# Designing a minibinder against the toxin CcdB

This site on the bacterial toxin CcdB poses a problem of mixed chemistry. Nonpolar side chains lie beside charged and hydrogen-bonding groups, and a binder has to cover the first kind without burying the second unpartnered. The candidate is a helical minibinder of 83 residues. All structures and outcomes here are computed predictions, and none comes from an experiment.

Target sequence: MAKYDVYYAKADKTLLVDCQADILELLDTRVVVPLLPVADAPKPARHLNPLIELGGESYVMATQFLASISVRDLGDKIATLSDRNDDVNRALDTLITGF

Starting binder sequence: SRKMKMAISTAKAGIKLAGGDKKLTKLYEKMIKAFNDGDDEEFIKNLVEFIITFSDIFKKEPGNAEANHILTLLLLLLDRIIN

Co-folded model of the target and the binder:
């Protein structure tokens, strides 16, 4: 598993993007951000909540809901956002400046 | 480096939650020394070990919300420091 990989959550099939640095790949947990369908998402904030296209659907990266979950709670990998790395990293940086 | 200062503050909160754990405290002190020396590579090394050690201490308390928040913030800050 690597940063930018997209998984289903086992419990409810929510899409989760892996935001964990690769140097900590072997931890029992991953830092993830949910990708919410646009209809289910809060109004996106500039830079914090980029729009992500996957499988013909649009999602909001809900960076403010960043959390750690057990690796055992991750389902199948279905995509990677490595091509969107700049947008993902900008969202993470934007979250930090709000702290 | 503002992100490194935030990681130091967050690590200090982690030590308090861990009851003043000696290994975490030693790693914290090495992080501060590396920060003051401008040695980013040494800072990152000790932050990584701090995170691993902190995660191990709280592994038996998966419902500890404060531990989960500290771990999550340290992981986020590490990622943004190294990239």
């Amino acid at each position: 598993m690597a940063k930018y990989d997209v998984y289903y959550a086992k419990a409810d099939k929510t899409l989760l993007v892996d935001c964990q640095a690769d140097i900590l790949e072997l931890l029992d947990t991953r830092v993830v951000v949910p990708l919410l369908p646009v209809a289910d998402a809060p109004k996106p904030a500039r830079h914090l909540n980029p729009l992500i296209e996957l499988g013909g659907e649009s999602y909001v990266m809900a960076t403010q809901f960043l959390a750690s979950i057990s690796v055992r709670d991750l389902g199948d990998k279905i995509a990677t956002l490595s091509d969107r790395n700049d947008d993902v990293n900008r969202a993470l940086d934007t979250l930090i400046t709000g702290f | 480096s503002r992100k490194m200062k935030m990681a130091i503050s967050t690590a200090k909160a982690g030590i308090k939650l861990a009851g003043g754990d000696k290994k975490l405290t030693k790693l914290y002190e090495k992080m501060i020394k590396a920060f003051n020396d401008g040695d980013d590579e040494e800072f990152i090394k000790n932050l990584v070990e701090f995170i691993i050690t902190f995660s191990d201490i709280f592994k038996k308390e998966p419902g500890n919300a404060e531990a989960n928040h500290i771990l999550t913030l340290l992981l986020l800050l590490l990622d943004r420091i190294i990239n």

At the start, binder helix 4 runs across the site, helix 3 meets target Ile23 and Leu24, and helix 1 reaches target Asp93, Ile96 and Phe99. Each trial alters the parent sequence, meaning the best design so far, and is compared with it. Substitutions are always in the binder. Both chains have a Lys3.

## The central helix and its flanks

Trial 1. What happens on changing Ser55 to Leu and Leu76 to Lys?

Result: The predicted effect is strongly negative. In the parent, binder Leu76 rests against target Leu66, Leu92 and Ile96, while binder Ser55 only grazes target Leu27. The variant cannot be placed reliably on CcdB. Burying a charge among nonpolar residues is a likely cause, although the two substitutions are not separated.

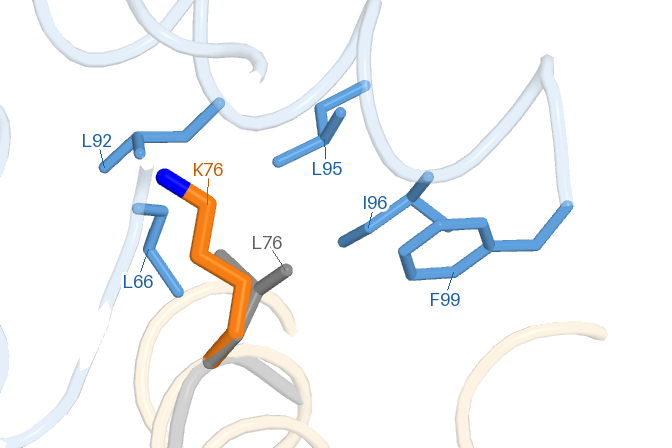
Leu76 to Lys, laid onto the parent pose near target Leu66, Leu92 and Ile96, with the old side chain gray, the new one orange and target residues blue. In every panel, a dashed line is a polar contact in that particular model; only those that persist from model to model count as bonds in the text.

Trial 2. How does the design respond to Lys3 to His with Val48 to Phe?

Result: The pair is heavily disfavored by the calculation. Binder Lys3 originally forms a salt bridge with target Asp93, and binder Val48 leans on target Ile23. No dependable binding arrangement remains. Histidine is mostly uncharged and phenylalanine is bulky, so either could be responsible.

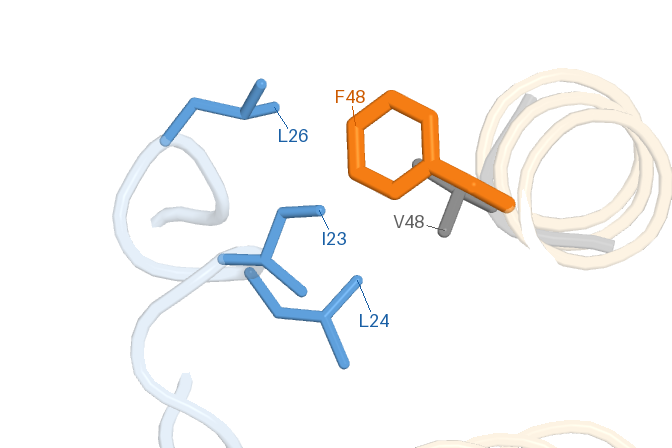
Val48 to Phe beside target Ile23, Leu24 and Leu26.

Trial 3. What follows from Thr72 to Tyr together with Leu73 to Trp?

Result: This is a large predicted loss. Binder Thr72 sits against target Leu66 and Ala67 and hydrogen-bonds to target Ser68, while its neighbor Leu73 contacts target Phe99. The variant's position on the target is uncertain. Two large rings may keep helix 4 from settling onto the surface.

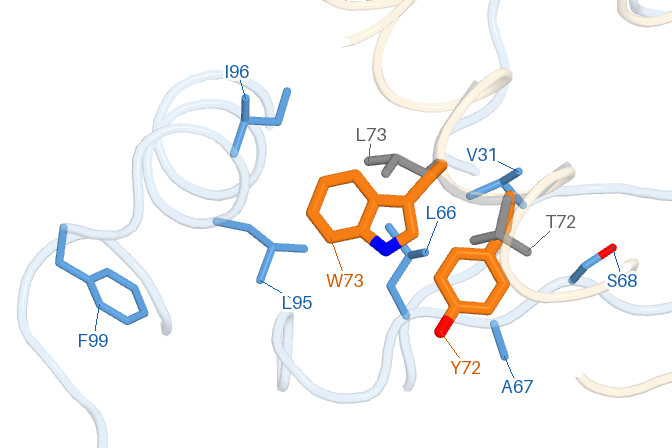
Thr72 to Tyr and Leu73 to Trp near target Leu66, Ala67, Ser68 and Phe99.

Trial 4. What is the effect of Lys3 to Arg with Val48 to Leu?

Result: The variant is far inferior by the score. It has no trustworthy pose in which to follow the parent's contacts with target Asp93 and Ile23. Both substitutions preserve chemical character, so side-chain shape may matter at one or both positions, but the contacts do not settle this.

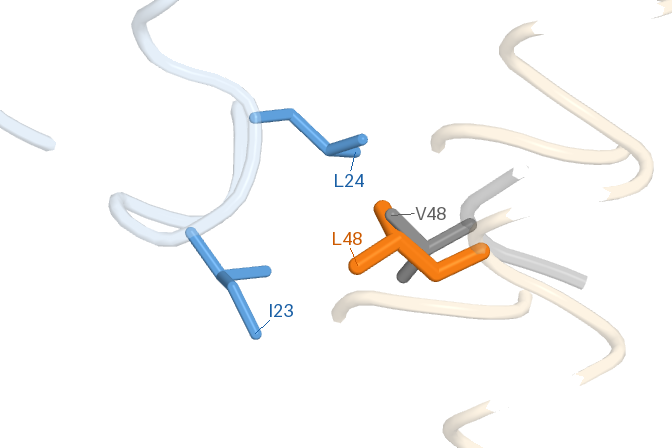
Val48 to Leu beside target Ile23 and Leu24.

## The target loop around Leu24 and Leu27

Trial 5. What does changing Leu78 to Ile do?

Result: It brings a predicted gain, and the variant becomes the parent sequence. Either side chain on helix 4 lies against target Leu24. Elsewhere, binder Leu76 now reaches target Leu95, and binder Asp79 meets target Ala21. Moving the branch point nearer the backbone may subtly adjust how the helix sits while keeping the contact nonpolar.

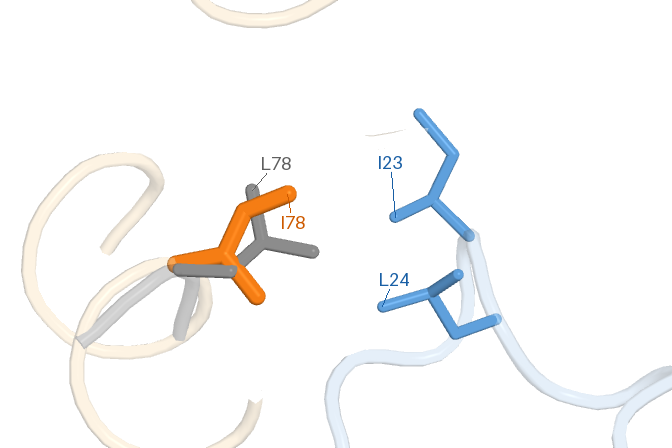
Leu78 to Ile next to target Ile23 and Leu24.

Trial 6. How does Ser55 to Tyr fare?

Result: The predicted effect is about neutral, and the parent is retained. Where the helix 3 serine hardly reaches target Leu27, tyrosine lies against it and hydrogen-bonds to target Asp28. However, binder Lys59 loses its salt bridge to that same aspartate, so the new interactions may simply offset the old one.

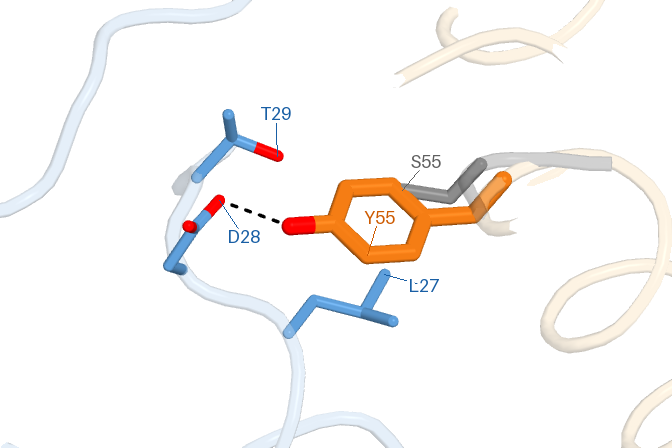
Ser55 to Tyr with target Leu27, Asp28 and Thr29.

## Along the face of helix 4

Trial 7. What comes of pairing Leu76 to Tyr with Asp79 to Gln?

Result: Together they are predicted to destabilize the complex greatly. In the parent, binder Leu76 nestles among target Leu66, Leu92, Leu95 and Ile96, and binder Asp79 forms a salt bridge with target Lys3. No convincing pose emerges for the variant. Crowding of the nonpolar patch, loss of the charge pair, or both could account for this.

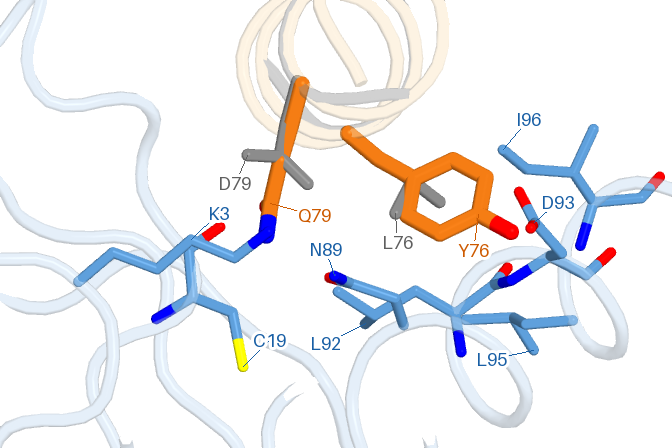
Leu76 to Tyr and Asp79 to Gln, overlaid on the parent pose near target Lys3, Leu92, Leu95 and Ile96.

Trial 8. What happens with Leu73 to Lys?

Result: The substitution is disfavored by the calculation. Binder Leu73 has no consistent target contact in this parent, whereas lysine lies against target Phe99. An added contact therefore need not help. One possible cost is bringing a charged group toward a nonpolar surface.

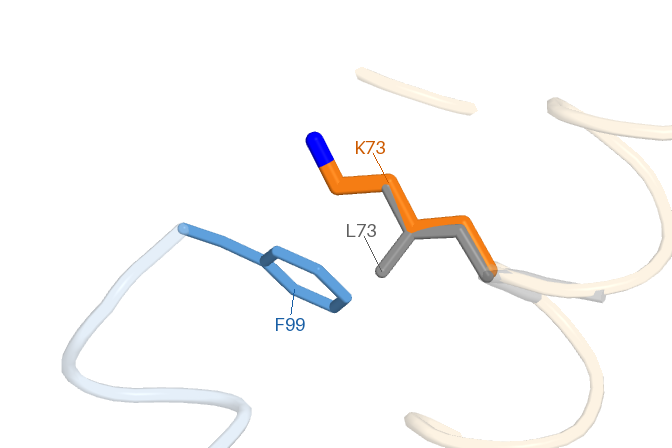
Leu73 to Lys beside target Phe99.

Trial 9. How do Leu75 to Ala and Ile82 to Val affect the design?

Result: The variant is far superior by the score and becomes the parent sequence, with Ile78 carried along. Binder Leu75 presses on target Leu24, Leu27 and Val31, while alanine only skims Leu24 and Val31. At binder position 82, faint contacts with target Ala21 and Ile23 fade.

Meanwhile, binder Ile51 and Ile52 reach target Leu27, and binder Asn68 gains a hydrogen bond to the backbone of target Ser68. Packing lapses between binder Leu76 and target Leu95, and between binder Asp79 and target Lys3, though that salt bridge persists. Less bulk may let the helices seat more closely, but neither substitution can be credited alone.

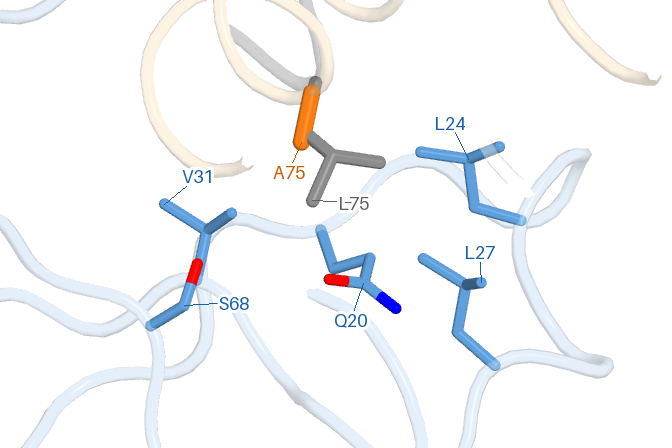
Leu75 to Ala among target Gln20, Leu24, Leu27, Val31 and Ser68.

## Polar contacts with target Lys3, Ser68 and Asp93

Trial 10. What is the consequence of Asp79 to Leu?

Result: A large loss is predicted. Binder Asp79 pairs with target Lys3 and touches target Ala21. Leucine contacts both, as well as target Cys19, but cannot form a salt bridge. Binder Ile51 and Ile52 also lose hold of target Leu27. Nonpolar contact appears to be a poor replacement for the charge pair.

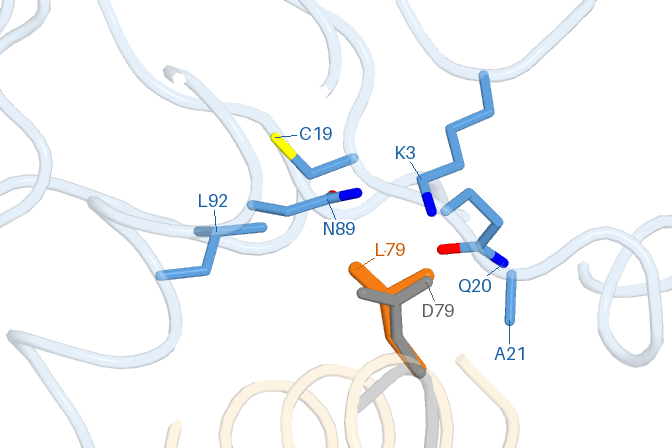
Asp79 to Leu near target Lys3, Cys19 and Ala21.

Trial 11. How does the binder respond to Lys3 to Trp?

Result: The calculation strongly disfavors it. Tryptophan spreads over target Asp93, Ile96 and Thr97, giving up lysine's salt bridge to Asp93. Binder Asn68 and Thr72 also lose their hydrogen bonds to the backbone of target Ser68, suggesting that this change in helix 1 disturbs the seating of helix 4.

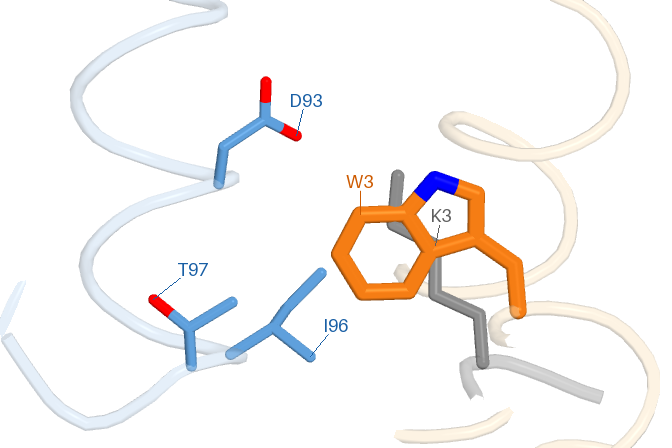
Lys3 to Trp with target Asp93, Ile96 and Thr97.

Trial 12. What do Asn68 to Leu and Leu73 to Glu do together?

Result: Their predicted effect is sharply negative, and the binder has no reliable placement. Leucine's side chain cannot reproduce the hydrogen bond from binder Asn68 to the backbone of target Ser68. Glutamate would put a charge where binder Leu73 meets target Phe99. Either change could contribute.

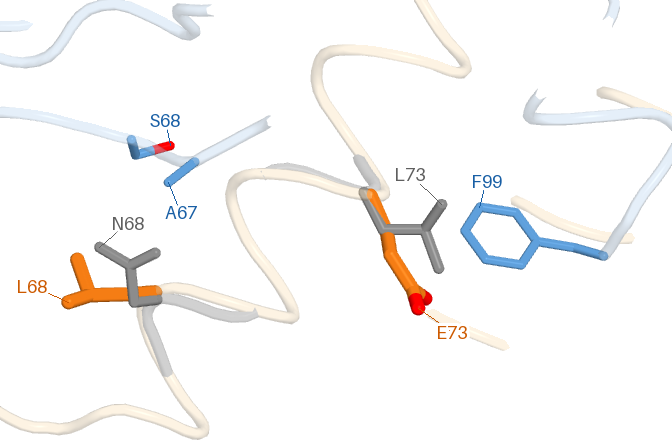
Asn68 to Leu and Leu73 to Glu, superimposed on the parent pose near target Ala67, Ser68 and Phe99.

Trial 13. What follows from Asp79 to Val?

Result: Valine is predicted to destabilize the complex severely. The parent's aspartate engages target Lys3 and Ala21, whereas the variant finds no well-defined pose. As with leucine here, removing the negative partner of target Lys3 is a plausible cause. Valine's modest tendency to form helices may add to the cost.

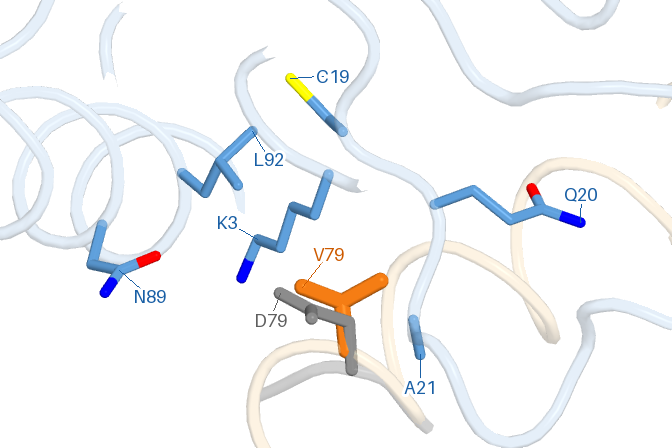
Asp79 to Val near target Lys3, Cys19 and Ala21.

## Around the target helix from Asn89 to Thr97

Trial 14. What happens on changing Arg80 to Pro?

Result: The design is far inferior by the score. Although close to the like charge of target Lys3, binder Arg80 hydrogen-bonds to target Asn89, forms a salt bridge with target Asp93 and lies along target Leu92 and Ile96. Proline merely brushes Ile96, and a new hydrogen bond from binder Arg2 to the backbone of target Thr97 evidently does not compensate. Proline may also distort helix 4.

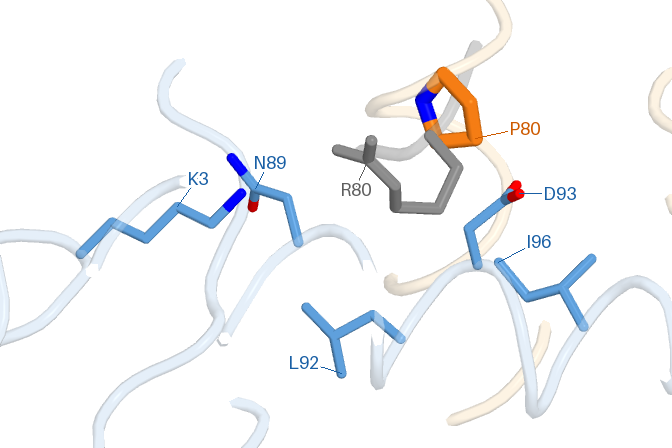
Arg80 to Pro with target Lys3, Asn89, Leu92, Asp93 and Ile96.

Trial 15. How does Met6 to Val with Arg80 to Ser fare?

Result: The pair gives a large predicted loss. Serine hydrogen-bonds to target Asp93 but lacks arginine's salt bridge and packing. Target Ile96 also loses contact with binder positions 6 and 77, although binder Thr72 gains target Val31. The shorter side chains probably leave the target helix poorly covered, but their separate shares are unknown.

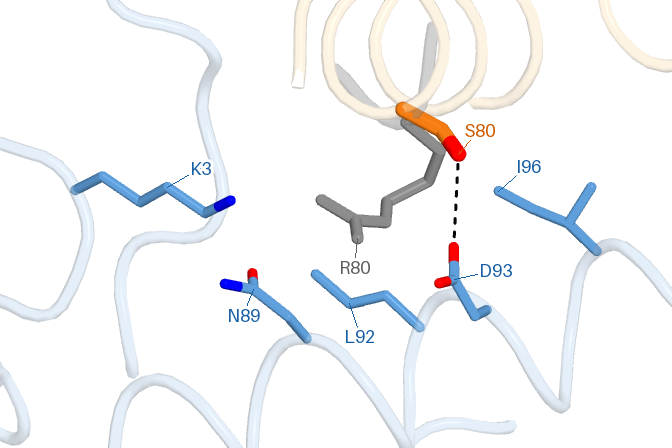
Arg80 to Ser near target Asn89, Leu92, Asp93 and Ile96.

Trial 16. What is the effect of Leu77 to Ala?

Result: The calculation finds little difference, so the parent stays. Alanine gives up leucine's contact with target Ile96. Binder Ala75 gains packing against target Val31, while binder Ile51 loses target Leu27. The Leu77 contact seems dispensable, perhaps because binder Met6, Leu76 and Arg80 still cover target Ile96.

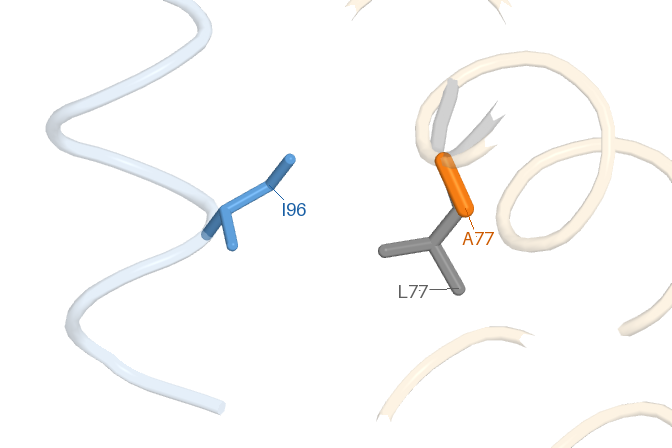
Leu77 to Ala beside target Ile96.

## The surface around target Leu66

Trial 17. What comes of Thr72 to Tyr with Asn83 to Met?

Result: The predicted effect is strongly negative. Tyrosine lies on target Leu66, Ala67 and Ser68 but loses threonine's hydrogen bonds to Ser68, and binder Asn68 loses its bond there too. At the binder's tip, Asn83 only grazes target Lys3 and Ala21, and methionine makes no lasting contact. The missing hydrogen bonds are the likelier cause, though position 72 is not tested alone.

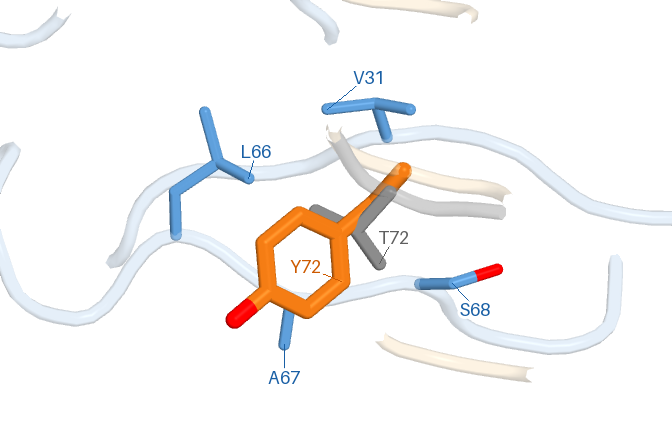
Thr72 to Tyr with target Val31, Leu66, Ala67 and Ser68.

Trial 18. What does Leu76 to Val do?

Result: The variant is roughly level by the score and is not carried forward. Valine keeps contact with target Leu92 but no longer reaches target Leu66 or Ile96. Binder Leu71 and Thr72 gain contacts with target Ser68 and Val31, respectively, while binder Ile51 loses target Leu27. Small packing adjustments may make up for the shorter nonpolar side chain.

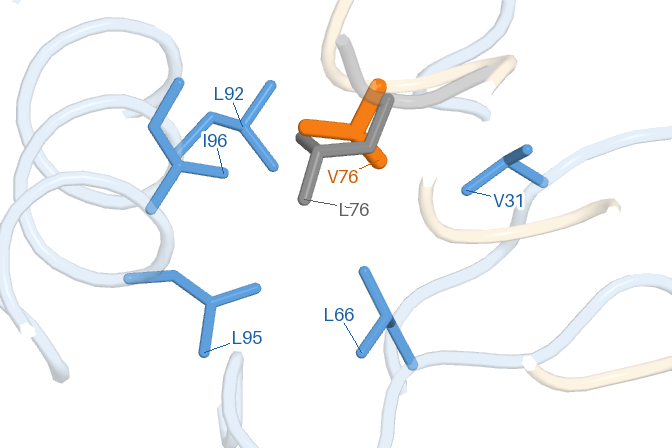
Leu76 to Val among target Val31, Leu66, Leu92, Leu95 and Ile96.

## The whole interface

The best design comes from trial 9 and carries Leu75 to Ala, Leu78 to Ile and Ile82 to Val. It is strongly favored over the start by the calculation, and its interface is predicted with confidence.

Final binder sequence: SRKMKMAISTAKAGIKLAGGDKKLTKLYEKMIKAFNDGDDEEFIKNLVEFIITFSDIFKKEPGNAEANHILTLLALLIDRIVN

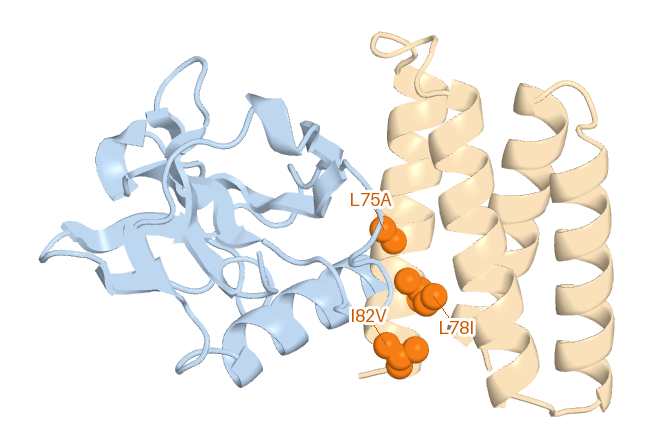
The final complex, with the target pale blue, the binder pale orange and the side chains that differ from the start as orange spheres.

The predictions favor a binder that matches the charges around CcdB's nonpolar surface. Single substitutions give the clearest support to binder Asp79 opposite target Lys3, and to binder Lys3 and the long Arg80 opposite target Asp93. Paired substitutions suggest, less firmly, keeping the compact polar binder residues Asn68 and Thr72 for hydrogen bonds to target Ser68.

For packing, the predictions favor modestly sized aliphatic side chains: binder Val48, Ile51, Ile52 and Ile78 against target Ile23, Leu24 and Leu27, and leucine or valine at binder position 76. Alanine at 75 is favored together with valine at 82, while position 77 tolerates alanine and position 55 tolerates tyrosine.

The predictions argue against trading the salt bridges at binder positions 3 and 79 for nonpolar contact, putting proline at 80, or putting lysine at 73. On the weaker evidence of paired substitutions, they also discourage glutamate at 73, lysine at 76, serine at 80 and aromatic rings at 48, 72, 73 or 76.